An aspartate sits on a helix of the target, a DUF4440 domain-containing protein, flanked by arginines and facing a small hydrophobic patch and the edge of a β-strand. A 72-residue minibinder is modelled against this site. All structures and binding effects described here are computed, and none is measured.

Target: MTSTEALTVPSAIREADRAVRAVIDAVCAAWAANDADAFVEPYAPDATVLLPGTFRHDREELRTAMAAAFAGPLKGSRALNEVQSVRFPGEDTALVICTRSVVLAGEDEPREESHALDSWVLSASDGAWWVRGFHGCPAHQA

Starting binder: GTRIYKVTNKQLPPGTTVTVEIDPTPNREEELKNLEWFGVDIEEDGKTAYIFFRDKNTGGITTFEAKLISIV

Computed backbone of the complex, before any changes:
């Protein structure tokens, strides 16, 4: 069907889109609070996180790593996340693309080397959306 | 690129035109190439819209956050 008029967006789709975006916002807020427990709360227990040279096999590994980072090199830092798109290949699965950069304690602008394009996989279960997988890809430019 | 979408919404008069700005980067325009819009949801703040697309080939849904420019 091709039409110049907008169709009513089903409420389930609108609610899913808002819930998925809220998960991303919650993770970003937890980073700004340097709170590792809050950071991993929306992750499923078996969620995986991939970064260059780093593989966190589950939520507890991620929590431990983030707690160490917030006690050290990321102390007082904040992430600047921007959702580029949210895709729903099925009603209970979401694929999110975000840009990310990091502002370190005492600095006003993000570090160029921190620029990344992140891929998030989320699924719905038990009345909530859970991060199942995360893959961070450096996007730093010459 | 500025995109114009006609919106049928219970909170707006019939025939209302909503103009939104989607990020003008080349990658955004390429992402839209195979997508057909089917709806828009305007936030209560009057500044943000969410634009809903369906992939022509797969039927999958993609959403983008957009800046609300005008309602006419």
């Amino acid at each position: 069907m091709t039409s110049t008029e907008a169709l009513t967006v089903p409420s389930a789709i609108r609610e899913a889109d808002r819930a998925v975006r809220a998960v991303i916002d919650a993770v970003c807020a937890a980073w700004a609070a340097n709170d590792a427990d809050a950071f991993v709360e929306p992750y499923a227990p078996d969620a995986t996180v991939l970064l260059p040279g780093t593989f966190r096999h589950d939520r507890e590994e991620l929590r431990t790593a983030m707690a160490a980072a917030f006690a050290g090199p990321l102390k007082g830092s904040r992430a600047l996340n921007e959702v580029q798109s949210v895709r729903f290949p099925g009603e209970d699965t979401a694929l999110v693309i975000c840009t990310r950069s990091v502002v370190l304690a005492g600095e006003d602008e993000p570090r160029e080397e921190s620029h990344a394009l992140d891929s998030w996989v989320l699924s719905a279960s038990d009345g909530a959306w859970w991060v199942r997988g995360f893959h961070g890809c450096p996007a730093h430019q010459a | 690129g500025t995109r114009i979408y006609k919106v049928t919404n219970k909170q707006l008069p019939p025939g209302t035109t909503v103009t939104v700005e989607i990020d003008p980067t080349p990658n955004r325009e390429e992402e839209l190439k195979n997508l057909e819009w089917f709806g828009v949801d305007i936030e209560e703040d009057g500044k943000t819209a969410y634009i809903f697309f369906r992939d022509k080939n797969t039927g999958g849904i993609t959403t983008f956050e957009a800046k609300l420019i005008s309602i006419v």

The aspartate is target Asp17, and its helix also carries Arg14, Arg18 and Arg21. The binder's fifth strand pairs with the target's strand through backbone hydrogen bonds to target Val86 and Phe88. Each mutant is built on and compared with the reference, the best binder so far, initially the starting sequence.

Ile61Tyr and Thr62Trp enlarge two fifth-strand residues: Ile61 rests against target Ile13 and Phe88, and Thr62 against target Arg87. Predicted binding is about the same, and the reference stays. Tyr61 keeps its backbone hydrogen bond but trades packing on target Phe88 for Pro10, while Trp62 adds target Ser85. Together, the rings seem to offer no net benefit.

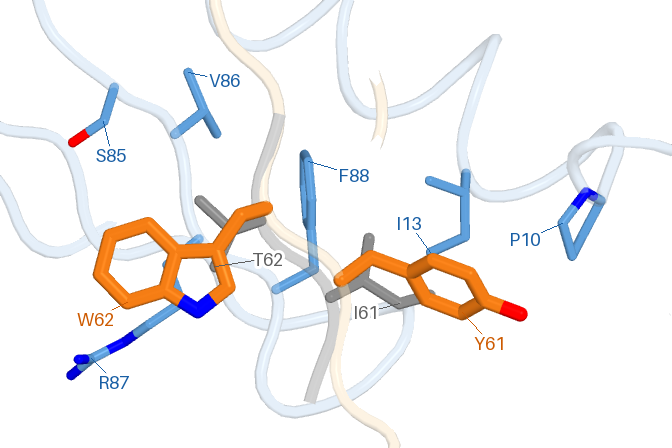
Ile61Tyr and Thr62Trp near target Pro10, Ile13, Arg87 and Phe88, with old side chains gray, new ones orange and target residues blue. The close-ups each come from a single predicted structure, whose polar contacts are dashed; the discussion ignores those that don't recur across predictions.

Arg28Gly removes a loop side chain that grazes target Gln84, and Phe52Leu replaces a fourth-strand ring lying on target Val9, Ile13 and Asp17. The modelled interaction gets weaker, and no reliable pose emerges. Leucine may cover the patch less well, or glycine may loosen the loop.

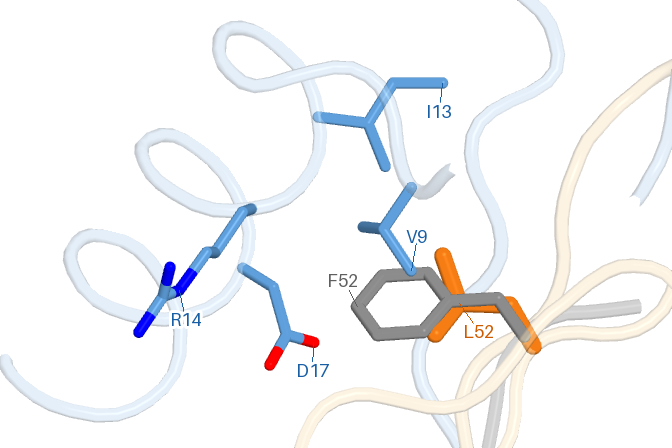
Phe52Leu beside target Val9, Ile13 and Asp17.

Ile61Glu and Thr62Tyr alter the strand pair that touches target Ile13, Phe88 and Arg87. This mutant is predicted to bind more weakly. Its placement is uncertain, but a carboxylate among hydrophobic side chains is a plausible cost.

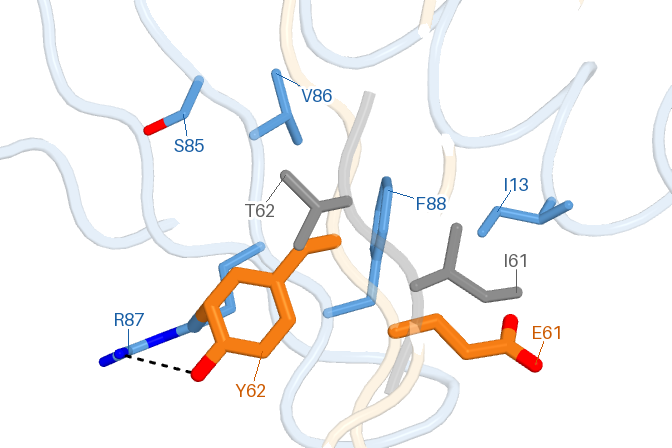
Ile61Glu and Thr62Tyr near target Ile13, Arg87 and Phe88.

Phe38Met changes a third-strand residue that brushes the target's N-terminal segment, and Phe52Lys replaces the ring on target Val9, Ile13 and Asp17. Predicted binding weakens, with no dependable geometry to inspect. Lysine could pair with the aspartate, but may suit its nonpolar neighbours poorly.

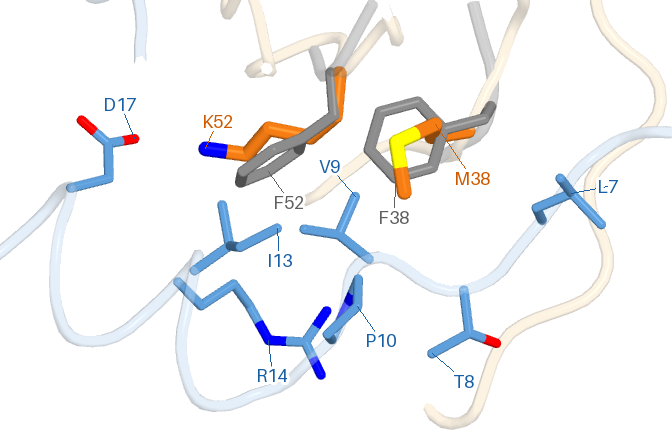
Phe52Lys and Phe38Met near target Val9, Pro10, Ile13 and Asp17.

Further along the fifth strand come Phe64Tyr and Glu65Asp. Phe64 contacts target Ser85, and Glu65 forms a salt bridge with target Arg21. The computed interaction gets weaker, and the pose is unresolved. The shorter acid might miss the arginine, though the added hydroxyl could also matter.

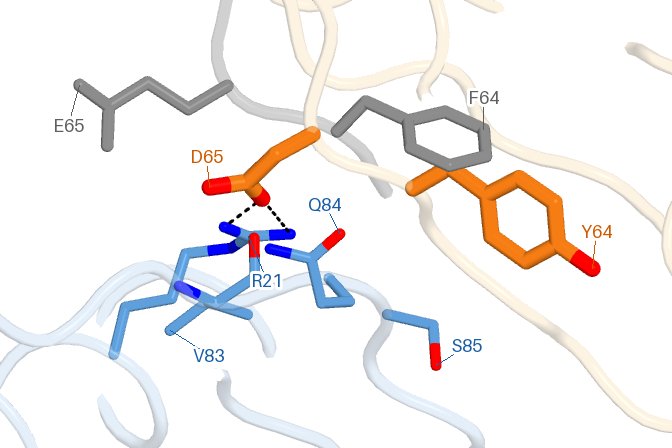
Phe64Tyr and Glu65Asp beside target Arg21, Gln84 and Ser85.

Val7Met, at a first-strand position without lasting target contact, accompanies Phe52Val, which shrinks the residue on target Val9, Ile13 and Asp17. Predicted binding is essentially unchanged, so neither is kept. Val52 reaches only target Val9, and the binder shifts, losing its Asp41 bridge to target Arg18 but gaining hydrogen bonds to target Gln84 and Ser85. These changes may cancel.

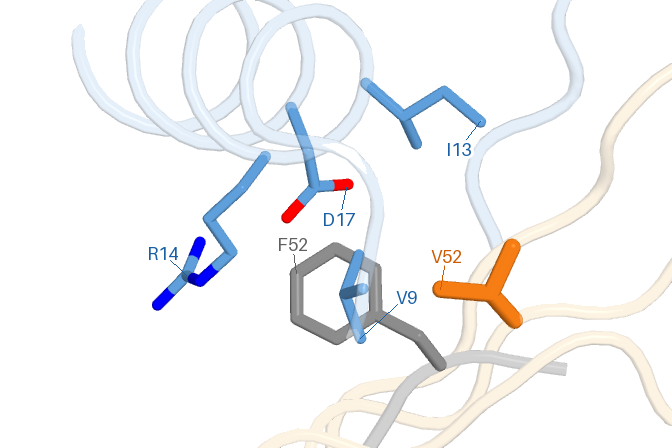
Phe52Val facing target Val9, Ile13 and Asp17.

Thr63Lys replaces a fifth-strand residue that hydrogen-bonds to target Asp17 and Arg21 and pairs its backbone with target Val86. The mutant is expected to bind more weakly. It cannot be placed reliably; lysine is probably too long for the space between the target's helix and strand.

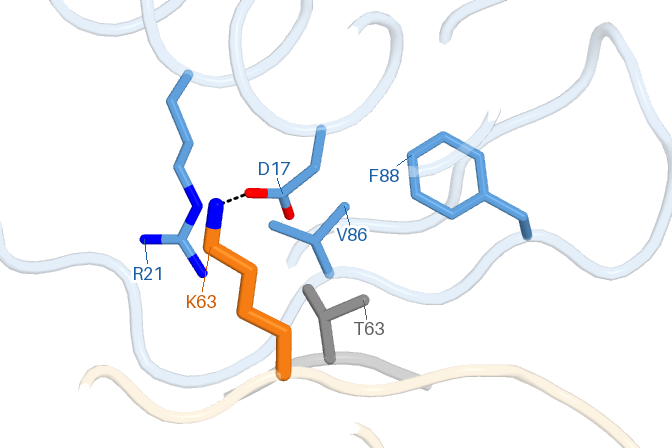
Thr63Lys among target Asp17, Arg21, Val86 and Phe88.

Phe38Val and Gly60Asp change two lightly engaged residues: Phe38 skims target Ala6, Leu7, Val9 and Pro10, and fifth-strand Gly60 skims target Phe88. The modelled interaction gets stronger, and this becomes the reference. In a shifted pose, Val38 meets target Val9, Asp60 lies against target Arg87, Phe88 and Pro89, and binder Asp41 bridges to target Arg14. An acid near arginine makes chemical sense, but either mutation could be responsible.

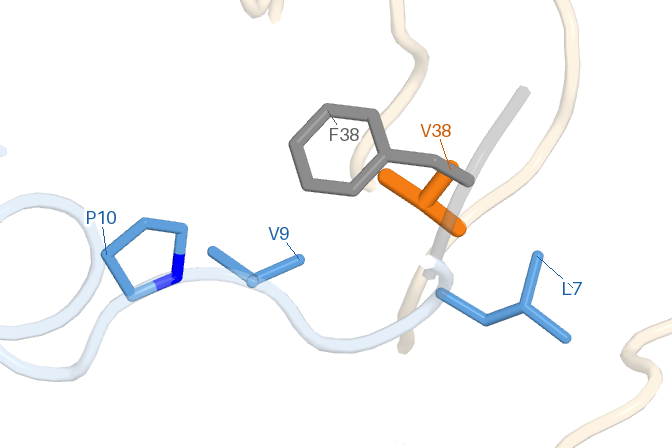
Phe38Val beside target Leu7, Val9 and Pro10.

Next are Thr62Val and Thr63Ser. Thr62 now only grazes the target strand, while Thr63 hydrogen-bonds to target Asp17 and Arg21 and touches Phe88. The mutant is predicted to bind more tightly, and both mutations carry forward. Ser63 preserves the hydrogen bonds, Val62 leans on target Arg87, and binder Asp55 gains a salt bridge to that arginine. A smaller hydroxyl residue and a nonpolar neighbour may together seat the strand better.

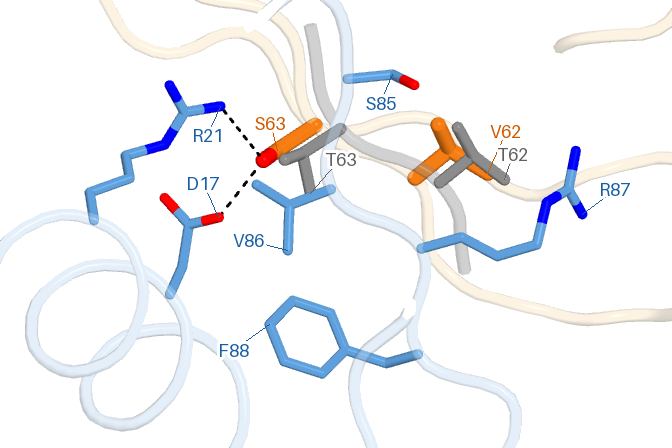
Thr63Ser and Thr62Val near target Asp17, Arg21 and Arg87.

Arg28Met and Ser63Phe replace two hydrogen-bonding side chains: Arg28 reaches the backbone of target Gln84, and Ser63 reaches target Asp17 and Arg21. The modelled interaction gets much weaker, leaving no trustworthy pose. Crowding at position 63 would fit the lysine result, although the loop change may contribute.

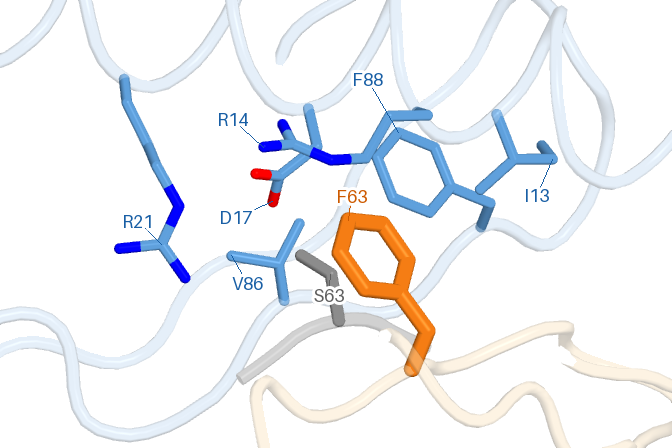
Ser63Phe among target Ile13, Asp17, Arg21 and Phe88.

Asn9Asp alters a loop residue with no stable partner, and Tyr50Trp enlarges a fourth-strand ring resting on target Arg21. Predicted binding tightens, making this the reference. Asp9 forms a salt bridge with target Arg14, binder Lys10 and Gln11 engage target Thr8 and Arg14 respectively, and Trp50 spans target Arg21 and Val83. Both charge pairing and the broader ring plausibly help.

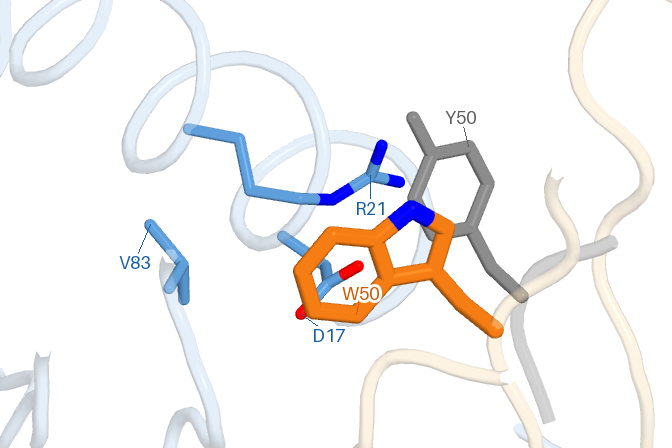
Tyr50Trp beside target Asp17, Arg21 and Val83.

Glu31Gln neutralizes a residue in the binder's helix that forms a salt bridge with target Arg87. The computed interaction gets weaker. Gln31 finds no lasting partner, and binder Arg28 loses a hydrogen bond to target Ser85. Since size hardly changes, the charge probably matters.

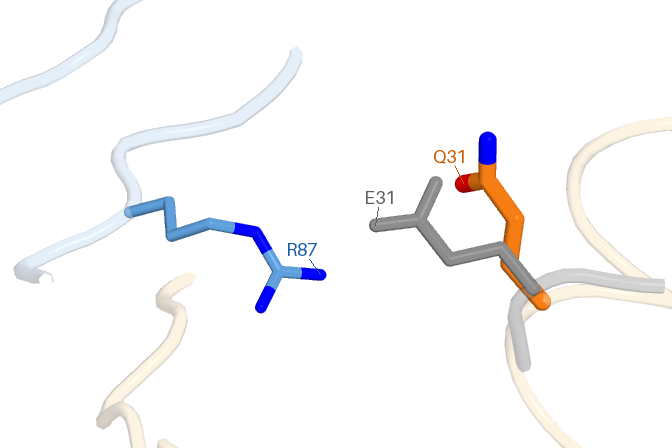
Glu31Gln beside target Arg87.

On the third strand, Asp41Trp replaces an acid now paired with target Arg18 and Arg21. This mutant is predicted to bind far more weakly. Trp41 merely brushes target Arg14 and Arg18, and binder Val40 and Trp50 each lose a contact. A bulky neutral ring apparently cannot replace two salt bridges.

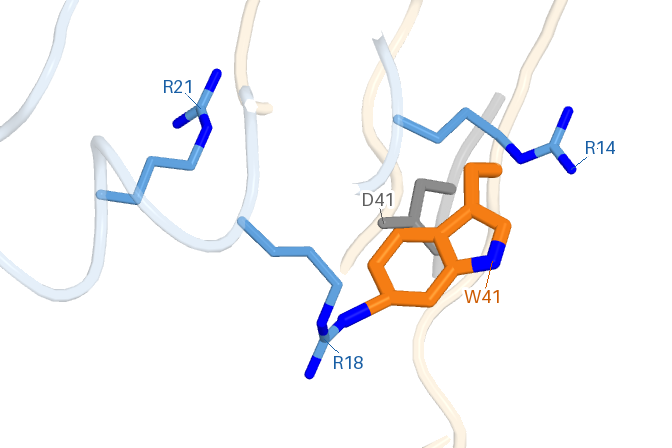
Asp41Trp facing target Arg14, Arg18 and Arg21.

Phe52Trp enlarges the ring on target Val9 and Asp17, while Asp60Ala trims a residue that bridges to target Arg87 and touches Phe88. Modelled binding weakens sharply. Trp52 reaches more of the helix, but Ala60 scarcely makes contact, and binder residues 9 to 11 lose interactions with target Thr8 and Arg14. The missing acid, the larger ring or both may be at fault.

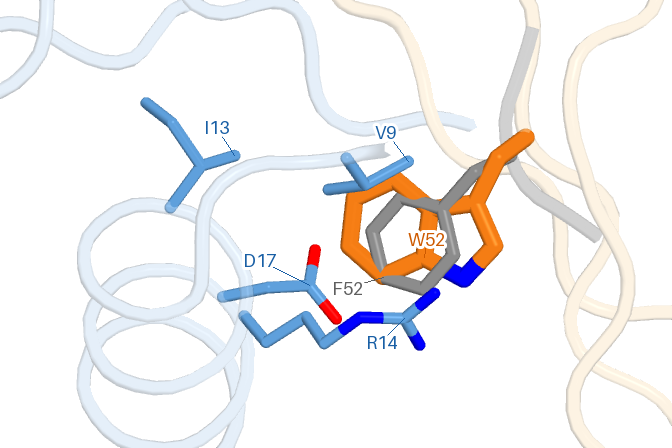
Phe52Trp against target Val9, Ile13, Arg14 and Asp17.

Ser63Val exchanges the side chain that hydrogen-bonds to target Asp17 for a nonpolar one. The predicted interaction is much weaker. Val63 keeps the backbone pairing and touches target Asp17 and Phe88, but binder Lys10 and Gln11 lose their contacts. Similarly shaped threonine is tolerated here in earlier references, so the likely cost is covering a carboxylate without offering it a hydrogen bond.

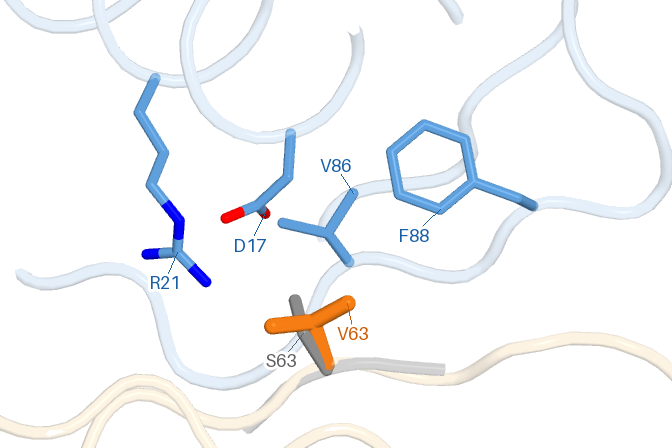
Ser63Val near target Asp17, Val86 and Phe88.

Glu43Lys reverses the charge of a loop residue salt-bridged to target Arg21. The mutant is expected to bind far more weakly. Lys43 makes no steady contact, and binder Trp50 slips from target Val83 toward Arg18. The arginine-rich helix probably repels the lysine.

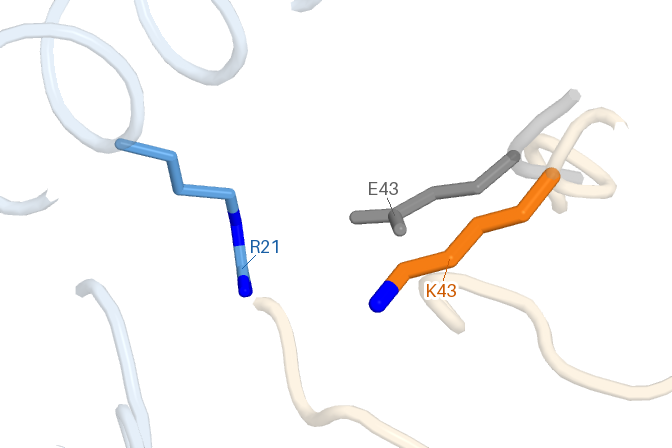
Glu43Lys beside target Arg21.

Val62Asp puts an acid where valine lies against target Arg87. The modelled interaction gets much weaker, and the binder has no convincing pose. Although a salt bridge looks possible, aspartate favors β-strands less than valine, threonine or tryptophan do, and it may also repel binder Asp55 and Asp60.

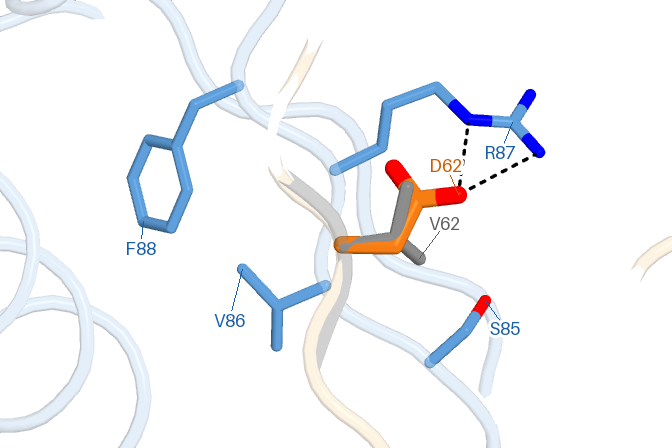
Val62Asp along target Ser85, Val86, Arg87 and Phe88.

Thr25Asn changes a loop residue just touching target Gln84, and Trp50Ala removes the ring over target Arg21 and Val83. Predicted binding is weaker. Asn25 remains marginal and Ala50 hardly reaches the target, so lost ring packing is the likelier cause, despite new salt bridges from binder Asp41 and Glu65.

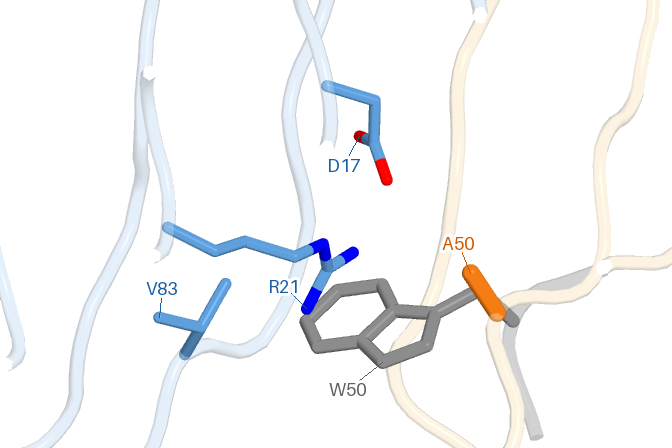
Trp50Ala near target Asp17, Arg21 and Val83.

Trp37Ala removes a large third-strand side chain with no persistent target contact. The modelled interaction gets stronger, and the mutation is kept. Ala37 has no steady partner either, while binder Phe52 gains contact with target Arg14 and binder Phe64 with target Gln84. The effect may be indirect; contacts at position 37 do not explain it.

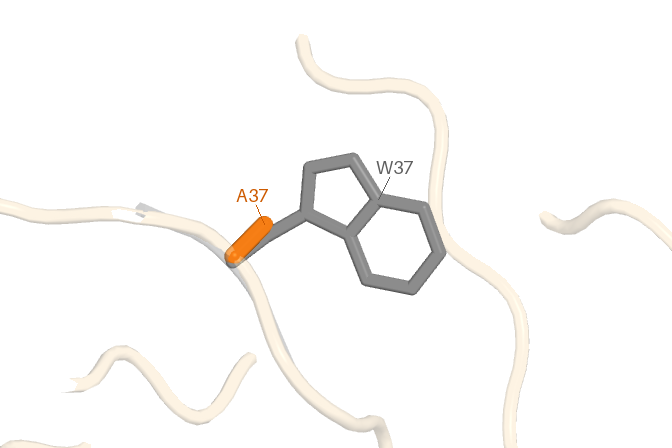
Trp37Ala, with no target residue close enough to be drawn.

This last mutant ranks best overall and is predicted to bind far more tightly than the starting binder, with a confidently modelled interface. It carries Asn9Asp, Trp37Ala, Phe38Val, Tyr50Trp, Gly60Asp, Thr62Val and Thr63Ser.

Final binder: GTRIYKVTDKQLPPGTTVTVEIDPTPNREEELKNLEAVGVDIEEDGKTAWIFFRDKNTGDIVSFEAKLISIV

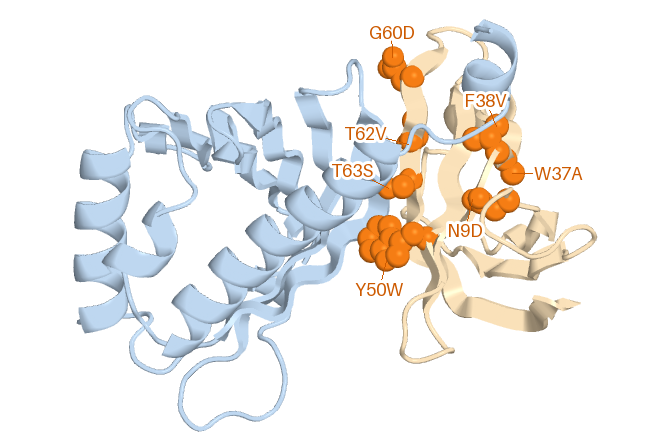
The whole final complex, with the target pale blue, the binder pale orange and side chains that differ from the start as orange spheres.

The predictions favor a binder whose strand pairs with target Phe88, Val86 and Gln84 through the backbone of positions 61, 63 and 65. Along it, they favor hydrophobic isoleucine at 61, a strand-forming residue such as valine at 62, and a small hydroxyl side chain at 63 for target Asp17. Beside it, the best model uses tryptophan at 50 over target Arg21 and Val83, phenylalanine at 52 over target Val9, and small residues at 37 and 38.

Around this core, the predictions favor acids facing arginines: binder positions 9, 41 and 43 toward target Arg14, Arg18 and Arg21, and positions 31, 55 and 60 toward target Arg87. Single mutations support 31, 41 and 43 most directly. The models argue against removing or reversing those charges, placing bulky or nonpolar residues at 63, and putting aspartate at 62. Less certainly, because the mutations come in pairs, they also disfavor charges at 52 and 61 and losing the ring at 50.